# Tuning a minibinder against a cytidyltransferase-like domain-containing protein

The starting design is a 91-residue helical minibinder that rests mainly through its second and third helices on the target, a cytidyltransferase-like domain-containing protein.

Target sequence: MKLMKKKANESVIGYAYVCADLLHAGHLDHLEFCKKFCDKLIVGVLTDNAVMEKKPRPIFGFEERLRLVQALKCVDIAVPQETYSPLNNAPVMADILFESADHGEGALEEAKRVMRDIGKKVIVDIFRPRHNRRPSSTAIKTKIKKEWQK

Starting binder sequence: MTEKERELYEAVEAAAEELEGIAETSGNKQARDLLDILKDKGEGLVESGSVAAAVFLKRAARTAFAPYPSLKEPLERLQEKLARVVEVAAR

A model of the two together, with the target as the first chain:
């Protein structure tokens, strides 16, 4: 096979990232949104250490979270993300970095700058949960605590 | 094309051939997806000499295929080819 002969209609490669602790429909909604904008979606699954830069240790270990994400139809390949920031991975192989609107403004601005400096795009998923109809891992944990304390 | 680029092109082609073999013999979807990504981005990797891209590919392949015992030997061959890509890129 000749690698150098592929010249026309290059695929658009997207990069999204998740912790995916307590995988739920909100994770799926986000990743399905991302897949609409690319031909191949790479998903960085945060390692335990990457999550712990900002959050408590995940309930599910990295290998389990990776396996679950890789099983999603919208995910073409799941890879480890060893830092909380996607910026060691996304600029390397992707044309589009997908961010979520609920990420910190400073991190979002840095991601936009880094990607723009190398001529690549950031797309922000601005979809908002409606009236708690979409779960989040934090909301699920909070609801469990309330139910068990009744 | 520089001598480094020629060596890098050859190293990338060797890795792609090994990955294609994994995809064809195993039917592994991740192998086909990673091969497609490499086909799309391989020319850019050769032209840029990006060590980061080579390392990314090496790690992605190990994560994707390590869970499959039947792929142990092909994975190690692929890892050797990707290590060569990293080595040439780093010159």
């Amino acid at each position: 096979m000749k690698l150098m002969k592929k010249k026309a209609n290059e695929s658009v490669i997207g990069y999204a990232y998740v912790c995916a602790d307590l995988l739920h429909a909100g994770h799926l909604d986000h990743l399905e949104f991302c897949k609409k904008f690319c031909d191949k979606l790479i998903v960085g699954v945060l390692t335990d250490n990457a999550v712990m830069e900002k959050k408590p240790r995940p309930i599910f270990g990295f290998e389990e979270r990776l396996r679950l994400v890789q099983a999603l139809k919208c995910v073409d390949i799941a890879v480890p993300q060893e830092t909380y920031s996607p910026l060691n991975n996304a600029p390397v192989m992707a044309d589009i970095l997908f961010e979520s609107a609920d990420h910190g403004e400073g991190a979002l601005e840095e991601a936009k700058r880094v990607m723009r400096d190398i001529g690549k795009k950031v797309i922000v998923d601005i979809f908002r949960p409606r009236h708690n109809r979409r779960p989040s891992s934090t909301a699920i944990k909070t609801k469990i605590k309330k139910e068990w304390q009744k | 094309m520089t001598e480094k680029e020629r060596e890098l092109y050859e190293a990338v082609e060797a890795a792609a051939e090994e990955l294609e073999g994994i995809a064809e013999t195993s039917g592994n979807k991740q192998a086909r997806d990673l091969l497609d990504i490499l086909k799309d981005k391989g020319e850019g990797l050769v032209e840029s000499g990006s060590v980061a891209a080579a390392v990314f590919l090496k790690r992605a392949a190990r994560t994707a295929f390590a869970p499959y015992p039947s792929l142990k030997e092909p994975l190690e061959r692929l890892q050797e080819k990707l290590a060569r890509v990293v080595e040439v890129a780093a010159r």

Binder helix 2 lays L34 and I37 on target strand residues I77, I13 and I42, with salt bridges to the target's K40 and D95. Helix 3 covers a neighbouring, largely hydrophobic surface, while helix 1 touches the target's N-terminal segment. All structures and outcomes here are computed predictions, not laboratory measurements.

Each step is compared with the baseline, the best design up to that point.

## Step 1: G42Y

Binder G42, in helix 2, has no consistent contact with the target. With tyrosine here, the design is predicted to bind more weakly, and glycine stays. The variant cannot be placed reliably on the target, so its contacts are unknown; there may be too little room for an aromatic ring.

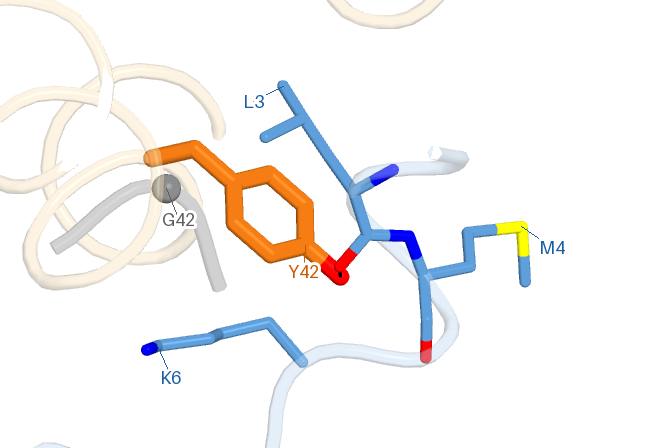
G42Y near target L3, M4 and K6, with the old side chain in gray, the new one in orange and target residues in blue. These views use one predicted model apiece and draw its polar contacts as dashes; some don't hold up in repeat predictions, and the text doesn't count them.

## Step 2: K41Q

Binder K41, also in helix 2, lies against target I13 and M93 and forms a salt bridge with target D95. The glutamine variant is predicted to bind much more weakly and is dropped. Its position on the target is uncertain. Glutamine is shorter and neutral, so losing the charge pair is a likely cause.

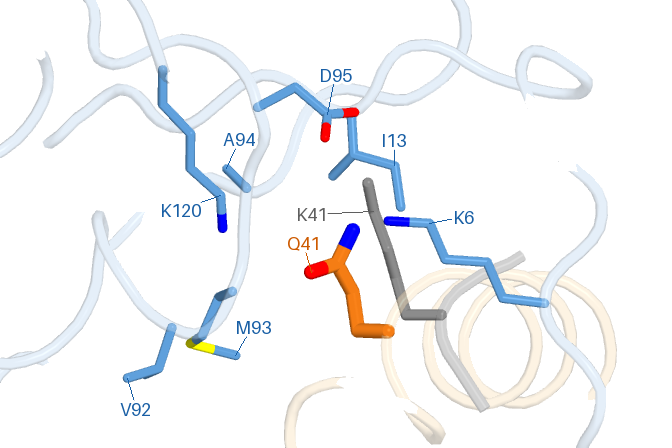
K41Q with nearby target residues, including I13, M93 and D95.

## Step 3: F56L

From binder helix 3, F56 nestles among target I42, V79, N89, V92 and M93. Leucine gives a design predicted to bind much more weakly, so phenylalanine remains. No dependable arrangement of the complex emerges. Leucine is hydrophobic too, but probably cannot fill the space occupied by the broad, flat ring.

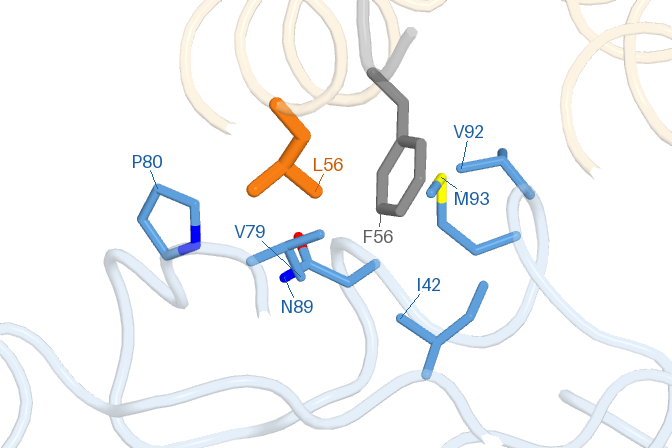
F56L among target I42, V79, P80, N89, V92 and M93.

## Step 4: R59H

Binder R59, in helix 3, leans on target E82 and pairs with its charge. Carrying histidine instead, the binder is predicted to bind more weakly, and the change is discarded. The modelled placement is unreliable, but a short, mostly uncharged histidine would plausibly fail to keep the salt bridge.

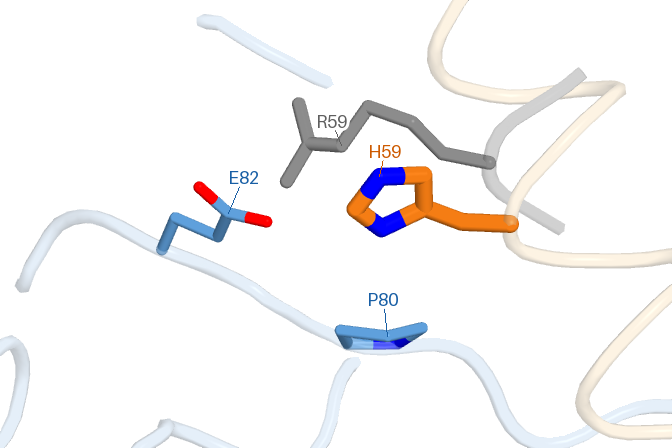
R59H beside target P80 and E82.

## Step 5: R59K

The same arginine, the partner of target E82, now becomes lysine. This design is predicted to bind more tightly and becomes the baseline. K59 keeps the salt bridge without arginine's close packing, and binder D33 gains contact with target I77. Together with histidine, this suggests a need for a flexible, positively charged side chain, with slimmer lysine perhaps fitting more easily.

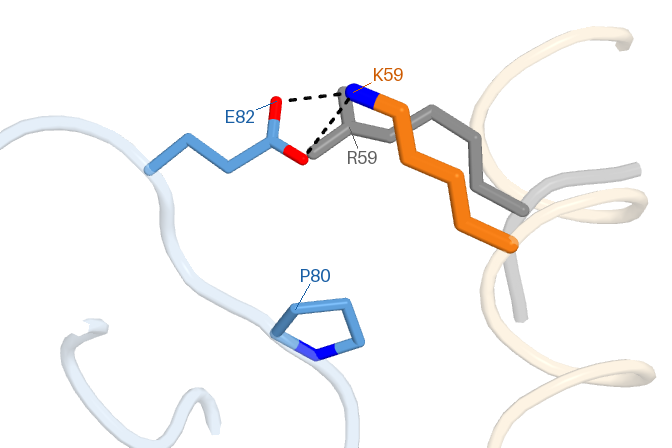
R59K beside target P80 and E82.

## Step 6: Q30D and L34F

In binder helix 2, Q30 touches target Q70 and L34 touches target I77. With both changed, the design is predicted to bind much more weakly, and neither change is kept. The complex is too uncertain to assign contacts. Aspartate might be repelled by target D76, or phenylalanine might crowd I77; the two effects cannot be separated.

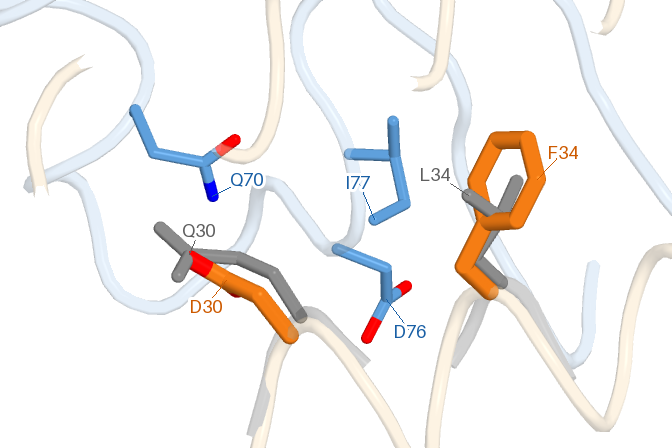
Q30D and L34F, overlaid on the earlier design's pose, with target Q70, D76 and I77.

## Step 7: L35K and V46L

Further along helix 2, binder L35 grazes target M1 and binder V46 rests on target M4. The double variant is predicted to bind more weakly, so the baseline stands. Neither new residue holds a target contact. Binder Y9 and V12 lose target M4 and L3, respectively. Binder K41 trades its bridge to target D95 for a hydrogen bond to the M93 backbone and approaches the target's like-charged K120. These shifts may explain the result, though neither change can be singled out.

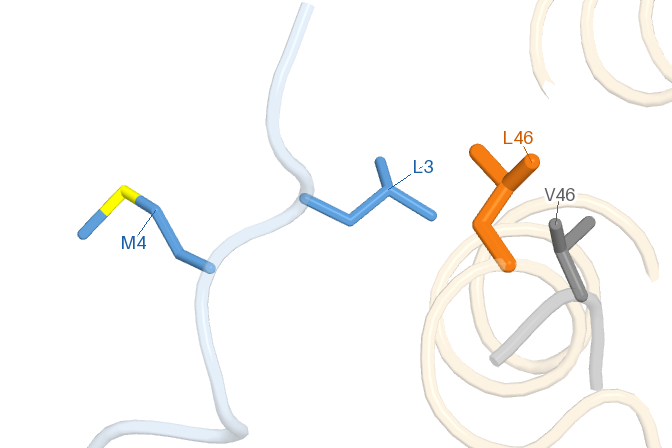
V46L near target L3 and M4.

## Step 8: K41R

Arginine replaces binder K41, which touches target I13 and M93 and pairs with D95. Predicted binding is about the same, and lysine stays. R41 makes the same contacts, consistent with a long, positive side chain supplying what glutamine cannot.

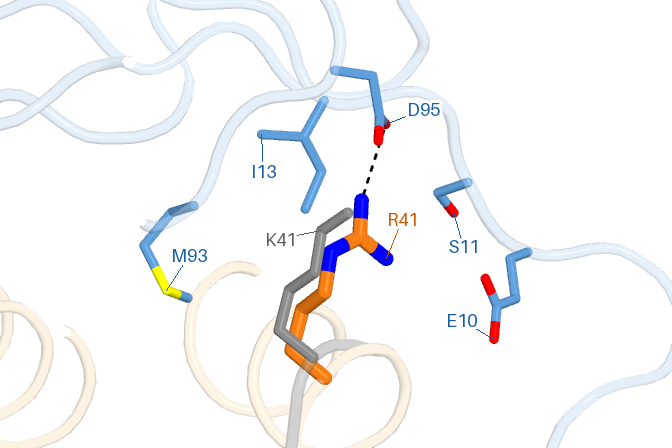
K41R with target E10, S11, I13, M93 and D95.

## Step 9: L35Y

Binder L35, which only brushes target M1, becomes tyrosine. The design is predicted to bind about as tightly as the baseline and is not adopted. Y35 finds no lasting target contact, and binder Y9 loses target M4, apparently at little cost.

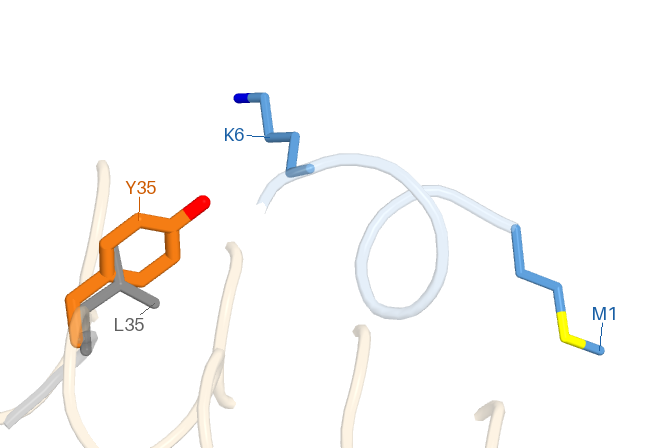
L35Y near target M1 and K6.

## Step 10: E20Q

Binder E20, in helix 1, makes only glancing contact with target M1. With glutamine, the binder is predicted to bind more weakly, so glutamate is retained. Q20 has no regular target partner, and contact with target L3 passes from binder V12 to A16. These small shifts do not clearly explain the loss.

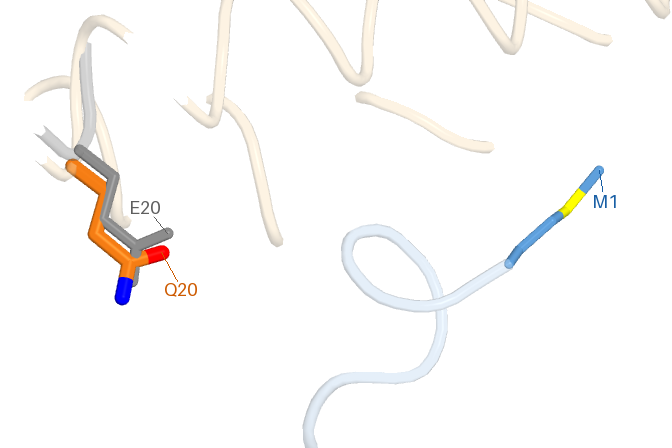
E20Q near target M1.

## Step 11: T63S

In helix 3, binder T63 sits against target L66 and P80. The serine variant is predicted to bind more tightly and is carried forward alongside R59K. In place of that packing, S63 hydrogen-bonds to the backbone of target A78. Removing threonine's methyl group may let the hydroxyl approach the strand.

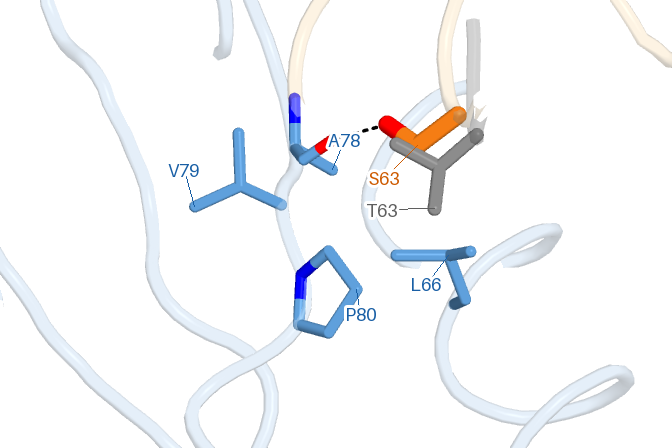
T63S with target L66, A78, V79 and P80.

## Step 12: K41R

On the baseline containing S63, binder K41 still meets target I13, M93 and D95, and again becomes arginine. This time the design is predicted to bind more tightly, and R41 joins the baseline. It preserves those contacts and adds a salt bridge to target E10, while binder F56 regains contact with target V92. Arginine's broad charged group can serve two carboxylates. Only T63S distinguishes this design from that of step 8, so serine may seat the binder in a way that allows the second bridge.

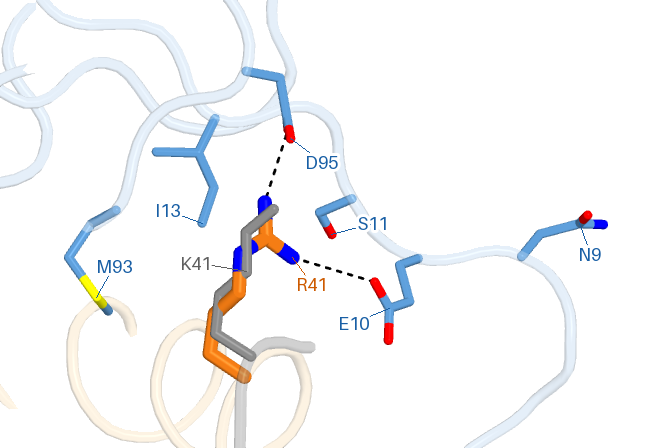
K41R with target N9, E10, S11, I13, M93 and D95.

## Step 13: L35Y

Binder L35, now without any persistent target contact, is again changed to tyrosine. Predicted binding is essentially unchanged, and leucine remains. Y35 does not engage the target either, which probably explains why the ring adds nothing.

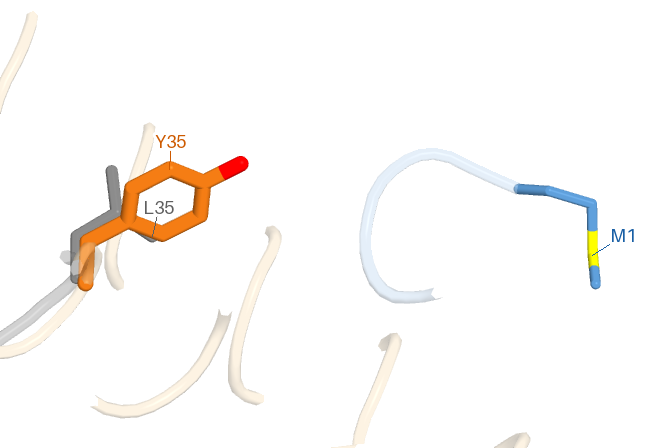
L35Y near target M1.

## Step 14: A54L

Binder A54 belongs to helix 3 but has no stable contact with the target. With leucine there, the design is predicted to bind much more weakly, and alanine is kept. L54 also stays clear of the target, yet the interface shifts. Binder R41 and L57 lose their packing against target M93, and binder K59 loses a hydrogen bond to the backbone of target P80. Binder K29 and R41 gain hydrogen bonds to the target backbone at V75 and S11. The extra bulk may disturb how the binder's own helices fit together.

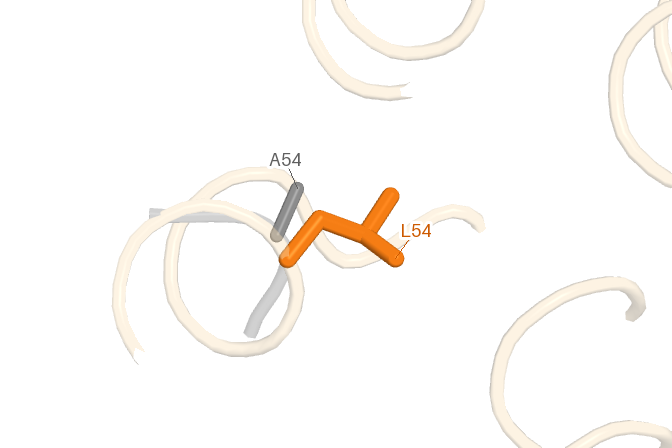
A54L, with no target residue close enough to be drawn.

## Step 15: E17R and F65L

Neither binder E17, in helix 1, nor F65, in helix 3, maintains contact with the target. Changed together, they give a design predicted to bind more tightly, which becomes the baseline. R17 lies against target L3, while L65 remains off the interface. Binder K39 now touches target K5, binder D40 forms a salt bridge with that lysine, and binder A64 meets target I77. Arginine may help hold the target's N-terminal segment, or leucine may adjust the binder's internal packing; neither is tested alone.

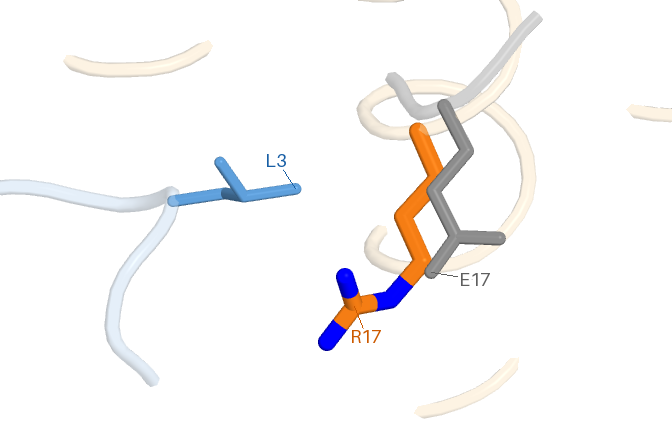
E17R beside target L3.

## The resulting design: E17R, K41R, R59K, T63S and F65L

The design from step 15 is the best overall. It is predicted to bind much more tightly than the starting design, with a confidently modelled interface.

Final binder sequence: MTEKERELYEAVEAAARELEGIAETSGNKQARDLLDILKDRGEGLVESGSVAAAVFLKKAARSALAPYPSLKEPLERLQEKLARVVEVAAR

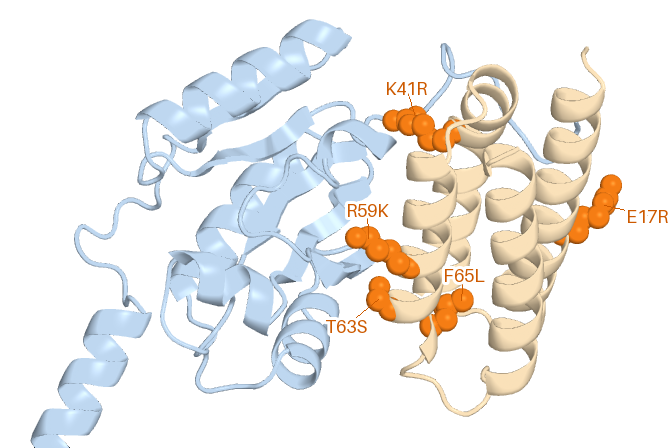
The whole final complex, with the target in pale blue, the binder in pale orange and side chains that differ from the start as orange spheres.

## What this target wants from a binder

The predictions favor a hydrophobic centre, with aromatic binder F56 against target I42, V79, V92 and M93, flanked by the binder's aliphatic L34, I37 and L57. Around it they favor long, positive side chains: arginine at binder position 41 for target E10 and D95, and lysine at 59 for target E82. A small hydroxyl-bearing residue at binder position 63 suits the backbone of target A78, and arginine's advantage at 41 appears only with that serine present. Binder R17, K39 and D40 meet the target's N-terminal segment, although E17R is supported only in combination with F65L.

The predictions argue against removing the positive charge at binder position 41 or 59, shrinking F56 to leucine, replacing E20 with glutamine, or adding bulk at G42 or A54, even though those two lack regular target contacts. They also disfavor Q30D with L34F, and L35K with V46L, while tyrosine at position 35 brings no predicted gain.